Edits to a minibinder against a YdhG-like domain-containing protein

The target was a YdhG-like domain-containing protein from Bacteroidota.

Target sequence: MPLKKLSLRGKAEVDEFINQLNHPYKEEILLLRSIIINANSNIAERVKWNAPSFYSKKDMAAFNLRAKGYVQIIFIFHDGKMIEDPSFLQGSWKDRREARFYGVEDIKMKRSALEQFVNDWLSL

Starting binder sequence: RPLSDKEQPEQNAREMLRFFRRKMRRLRKAGDEEGLADLREEISDYASLVRSQGGDTKGFEELLKQQ

All structures and changes in binding were predicted by computation, and none was checked by measurement.

(1) The edit Q53R replaced a glutamine on binder helix 2 that rested against target W93. The variant scored far below its parent, the starting design, and could not be placed reliably on the target. A positive charge may have been unwelcome here, since target R96 lay nearby.

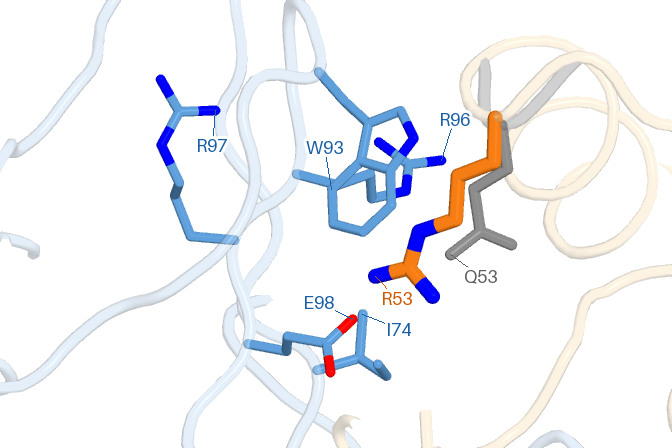
Q53R overlaid on the parent's pose near target W93, R96 and E98, with the old side chain in gray, the new one in orange and target residues in blue. Here and below, any dashes link polar atoms that lie close in one sampled model; the text goes by what most predictions agree on, which may be fewer bonds.

(2) D5E/L49F lengthened the helix 1 aspartate that formed a salt bridge with target R100 and enlarged a helix 2 leucine that grazed target R96. The pair was predicted to diminish binding greatly. No dependable complex emerged, so it remained unclear whether the longer acid, the bulkier ring or both were responsible.

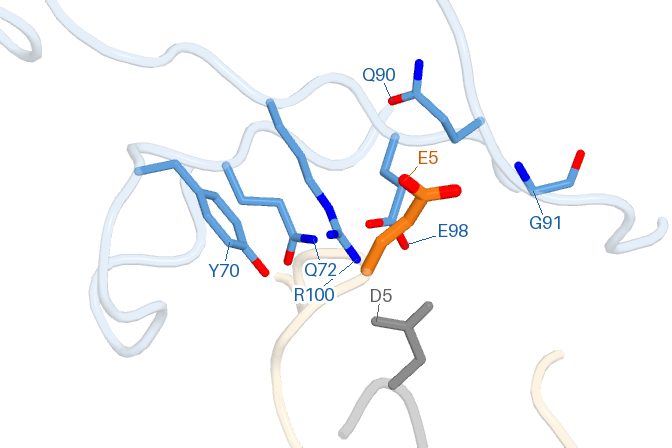
D5E overlaid on the parent's pose, with target Q72, E98 and R100 among the residues drawn.

(3) L49A trimmed the same binder leucine, which made only marginal contact with target R96, to a methyl group. This variant scored far below the parent, and its position on the target was uncertain. The light original contact did not explain so large a loss, although the leucine may have filled space or supported the binder's own helix packing.

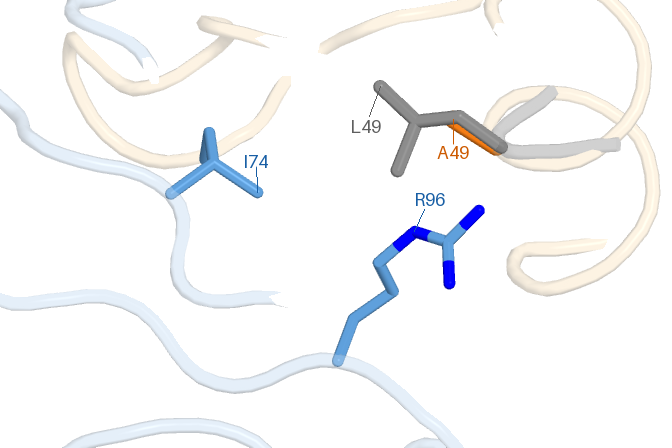
L49A overlaid on the parent's pose beside target I74 and R96.

(4) S48E put an acid in place of a helix 2 serine that had no persistent contact with the target. The edit was predicted to diminish binding sharply and left no well-defined binding mode. The contacts offered no explanation.

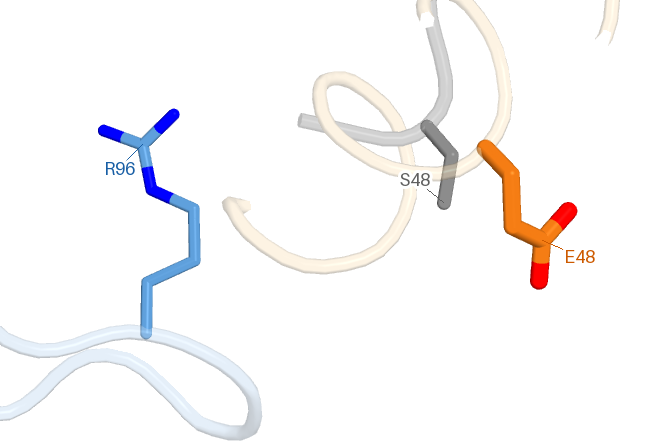
S48E shown with target R96.

(5) D45Y/Y46I changed two neighbors on helix 2. Binder D45 lay against target K48 and W49, forming a salt bridge with the lysine while sitting close to the like-charged target D59, and binder Y46 also touched W49. The variant scored far below the parent and gave no reliable complex. Losing the salt bridge, losing an aromatic partner for the tryptophan, or both could have accounted for this.

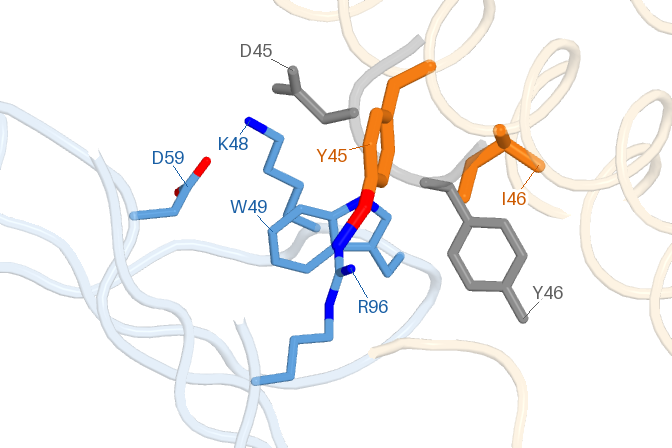
D45Y/Y46I shown with target K48, W49, D59 and R96.

(6) Q8T/L49Q shortened a helix 1 glutamine that brushed target N64, A67, Y70 and Q72, and put a polar residue in place of the leucine near target R96. Together the edits were predicted to diminish binding greatly, and the binder's placement became uncertain. As with L49A, the result fitted a need for nonpolar bulk at binder position 49, though Q8T may also have contributed.

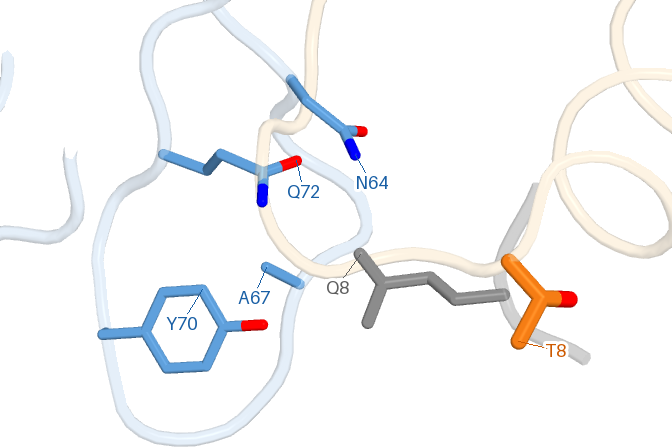
Q8T overlaid on the parent's pose among target N64, A67, Y70 and Q72.

(7) D45G removed the helix 2 side chain that paired with target K48 and leaned on target W49. The variant scored far below the parent, with no trustworthy model of the complex. Any relief of repulsion from target D59 was apparently outweighed by the lost contacts, or by glycine's tendency to loosen a helix.

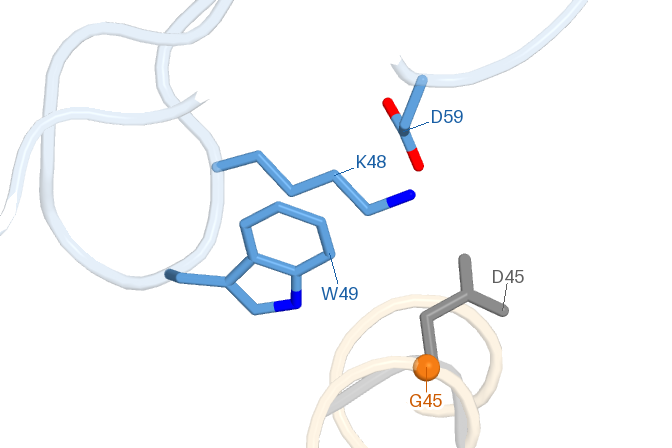
D45G overlaid on the parent's pose near target K48, W49 and D59.

(8) S52A took the hydroxyl from a helix 2 serine that was hydrogen-bonded to target D95. This was predicted to diminish binding severely, and no clear docking arrangement remained. Because alanine generally suits a helix, the missing hydrogen bond was a likelier cause than damage to the fold.

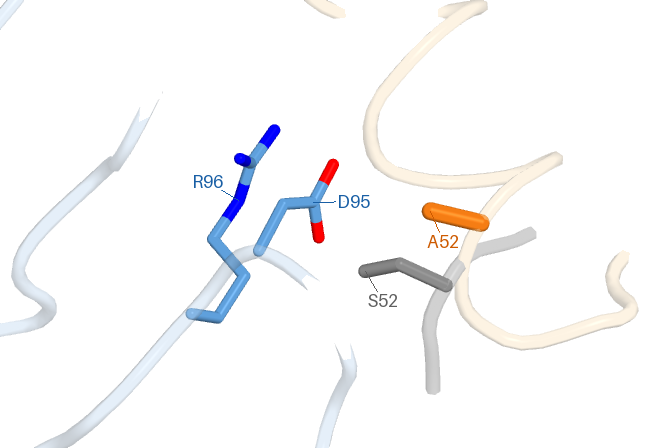
S52A shown with target D95 and R96.

(9) P9R/Q53F replaced a helix 1 proline that had no lasting target contact and the helix 2 glutamine that rested on target W93. The variant scored far above the starting design and became the parent. Both new side chains lay against W93, and binder R9 also formed a salt bridge with target E98. Better coverage of the tryptophan and the added charge pair probably helped, but the contributions of the two edits were not separated.

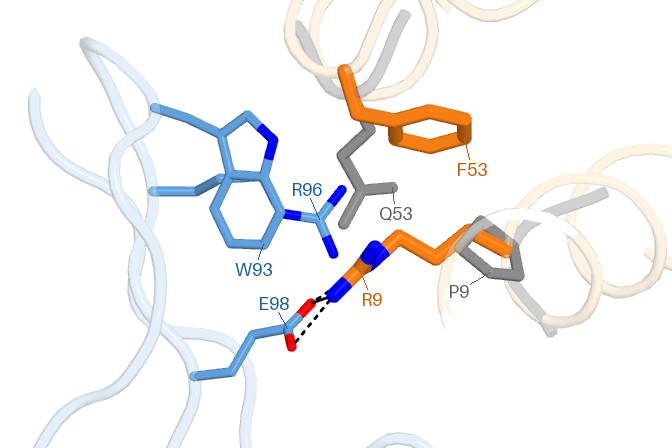
P9R/Q53F shown with target W93, R96 and E98.

(10) F53L exchanged the binder's new aromatic ring, which lay on target W93, for a smaller aliphatic group. The variant scored below the parent, so F53 was retained. The leucine still touched W93 and also reached target R96, but the salt bridge between binder R9 and target E98 was lost. The shape of binder residue 53 may therefore have influenced how R9 sat beside the same tryptophan.

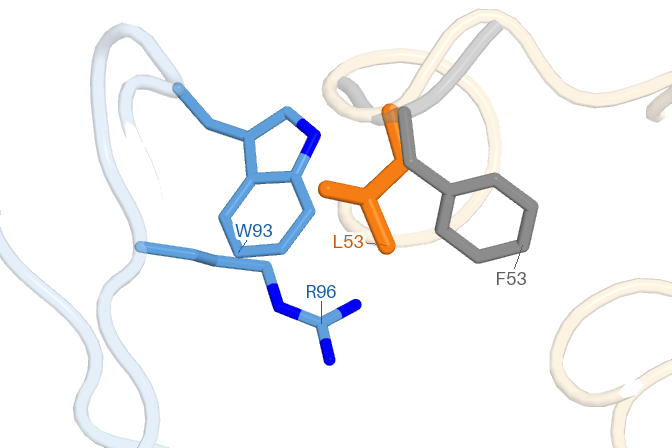
F53L shown with target W93 and R96.

(11) D5W/D45Q neutralized two binder acids, one on helix 1 paired with target R100 and one on helix 2 paired with target K48. The combination was predicted to diminish binding greatly, and no credible complex was obtained. Removing a salt bridge from each helix was a plausible cause, although the bulk of the new tryptophan could also have interfered.

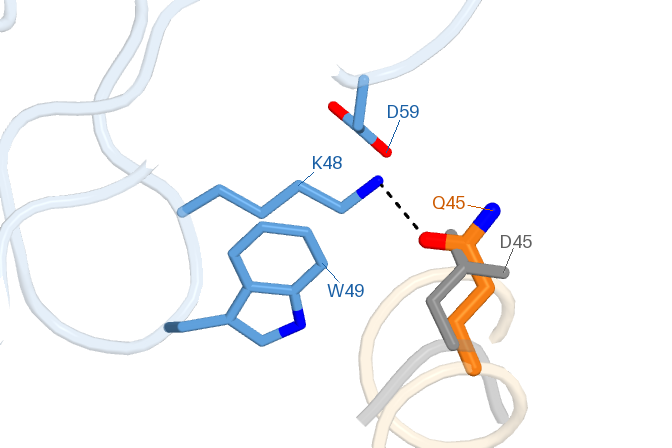
D45Q shown with target K48, W49 and D59.

(12) N12D converted a helix 1 asparagine lying against target R66 into an acid of nearly the same shape. The edit was predicted to boost binding and was carried forward. Binder D12 kept the R66 contact and gained a hydrogen bond to target N64, while a backbone hydrogen bond appeared between binder L49 and target R96. A carboxylate probably suited this site because it could accept a hydrogen bond while complementing the nearby arginine's charge.

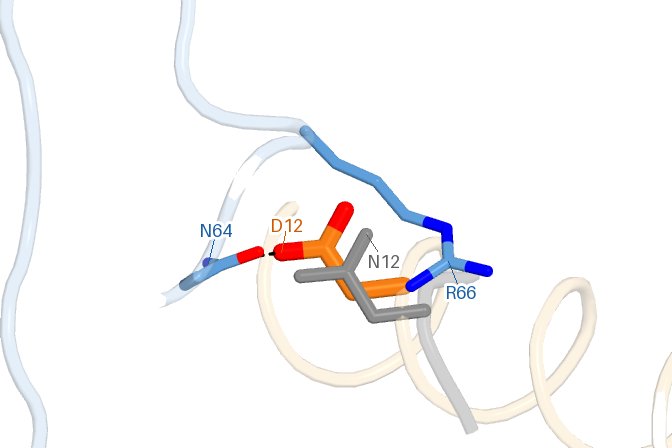
N12D shown with target N64 and R66.

(13) E15V/F53I replaced a helix 1 glutamate that lay along target R66 and formed a salt bridge with it, together with the phenylalanine that now touched both target W93 and R96. Scoring above the parent, this variant took its place. Binder V15 stayed against R66, and binder I53 kept both of the ring's partners. Binder D12 gained a salt bridge with R66, while the backbone hydrogen bond between binder L49 and target R96 disappeared. D12 thus seemed to take over the glutamate's role, but neither edit could be credited alone.

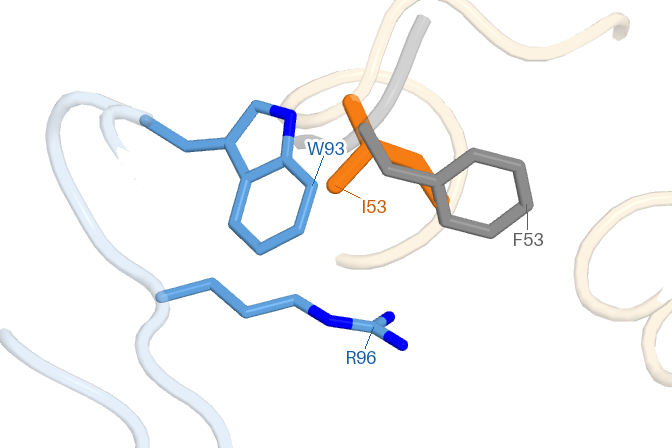
F53I shown with target W93 and R96.

(14) D5Q/L49D removed the binder charge paired with target R100 and introduced one at the helix 2 leucine, which in this parent nestled against target W49 and I76. The variant scored far below the parent and had no dependable placement. Forcing a carboxylate against nonpolar side chains was probably costly, and the lost salt bridge may have added to the penalty.

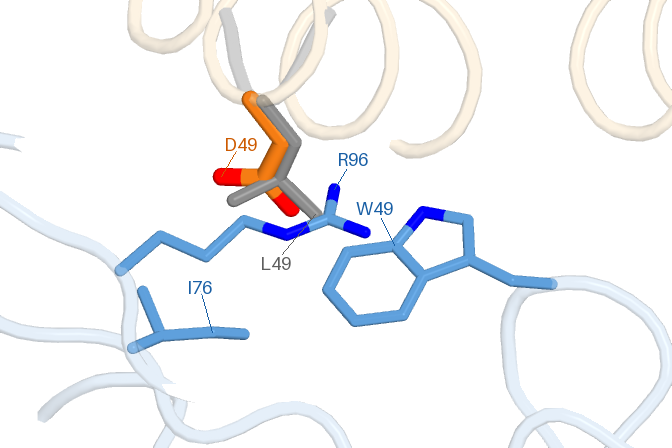
L49D overlaid on the parent's pose near target W49, I76 and R96.

(15) D45E/I53E lengthened the helix 2 acid beside target K48 and W49 and put a glutamate in place of the isoleucine touching target W93 and R96. These edits were predicted to diminish binding by a wide margin. Binder E45 kept the K48 salt bridge and remained near target D59, but no longer fitted closely against K48 or W49. Binder E53 touched W93 and paired with R96, while binder R9 lost both its bridge to target E98 and its proximity to the like-charged target R96 and R100. The new charge pair apparently could not repay the lost packing and the lost E98 bridge.

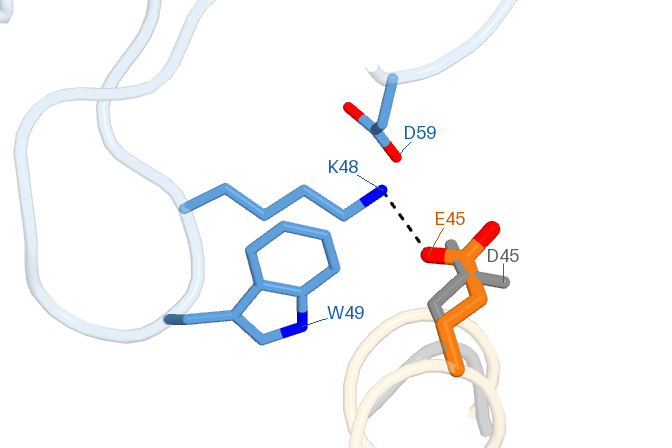
D45E shown with target K48, W49 and D59.

(16) R9A/L49F cut back the helix 1 arginine that engaged target W93 and E98 and enlarged the leucine against target W49 and I76. The variant scored below the parent and was set aside. Binder A9 only skimmed W93, and binder F49 lay against target W93 and R96 instead of the leucine's partners. Binder K6 also reached W93, but binder D5 lost its bridge to target R100, and binder D45 lost its packing against target K48 and W49. This pattern suggested that contact had shifted toward one target tryptophan at the expense of the other.

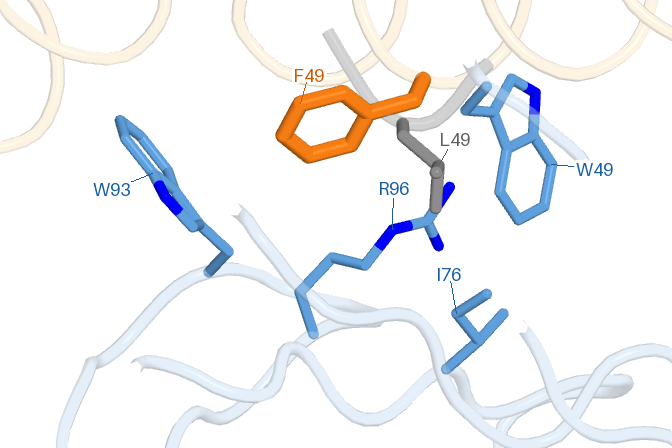
L49F shown with target W49, I76, W93 and R96.

(17) R9F/D12F placed aromatic rings at two charged positions on helix 1. Binder R9 had touched target W93 and paired with target E98, while binder D12 had bonded to target N64 and R66. The pair was predicted to diminish binding greatly. Binder F9 made only glancing contact with target R96, and binder F12 lay against N64 and R66 without the hydrogen bond or salt bridge. Nonpolar contact seemed a poor substitute for polar pairing at one or both sites.

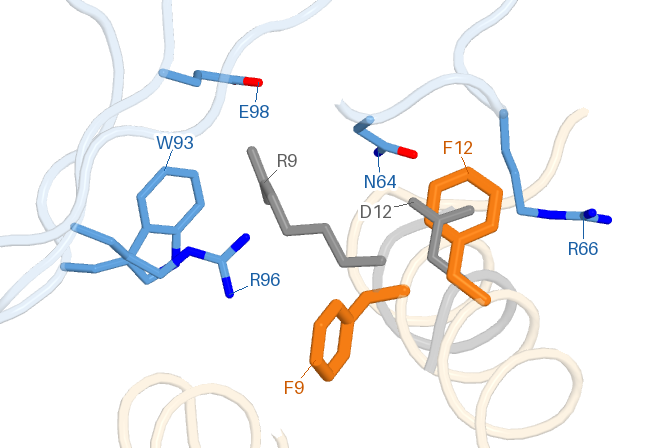
R9F/D12F shown with target N64, R66, W93, R96 and E98.

The best design was variant 13, which carried P9R/N12D/E15V/Q53I relative to the starting design. It scored far above that design, and its interface was modelled with confidence.

Final binder sequence: RPLSDKEQREQDARVMLRFFRRKMRRLRKAGDEEGLADLREEISDYASLVRSIGGDTKGFEELLKQQ

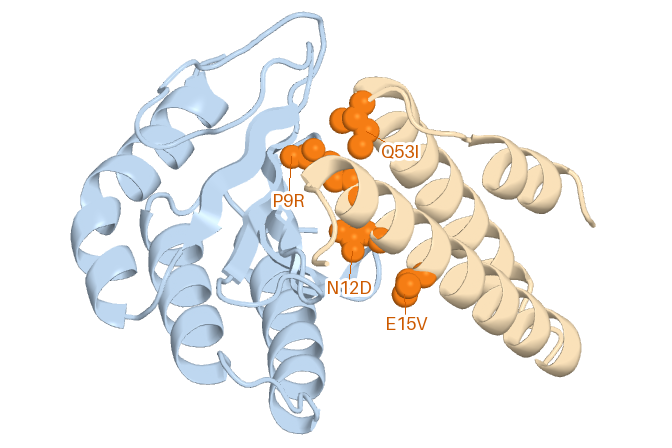
The whole final complex, with the target in pale blue, the binder in pale orange and the side chains changed by P9R/N12D/E15V/Q53I as orange spheres.

Overall, the predictions favored a binder that covered the target's two loop tryptophans and placed matched polar partners around them. Target W49 was contacted by binder M16, E42, D45, Y46 and L49, with E42 adding hydrogen bonds involving the backbone, and binder F19 rested on the adjacent target N50. M16, F19 and E42 were never edited, so their importance was inferred from contacts alone. Target W93 was covered by binder R9 and residue 53, where isoleucine or phenylalanine appeared in the improved designs. Nonpolar character alone did not seem sufficient there, since leucine scored below phenylalanine.

Around these patches, the favored binder had aspartate at position 5 for target R100, arginine at 9 for target E98, aspartate at 12 for target N64 and R66, aspartate at 45 for target K48, and serine at 52 for target D95. With D12 present, binder position 15 accommodated valine. Single edits gave the clearest support for binder D12, D45, L49 and S52.

The predictions disfavored arginine at binder position 53, glutamate at 48, and cutting back the side chains at 45, 49 or 52. Paired edits, which were less conclusive, also argued against replacing binder D5 or Y46, making position 49 polar or aromatic, lengthening the acid at 45, placing an acid at 53, and trading the charges at 9 and 12 for aromatic rings.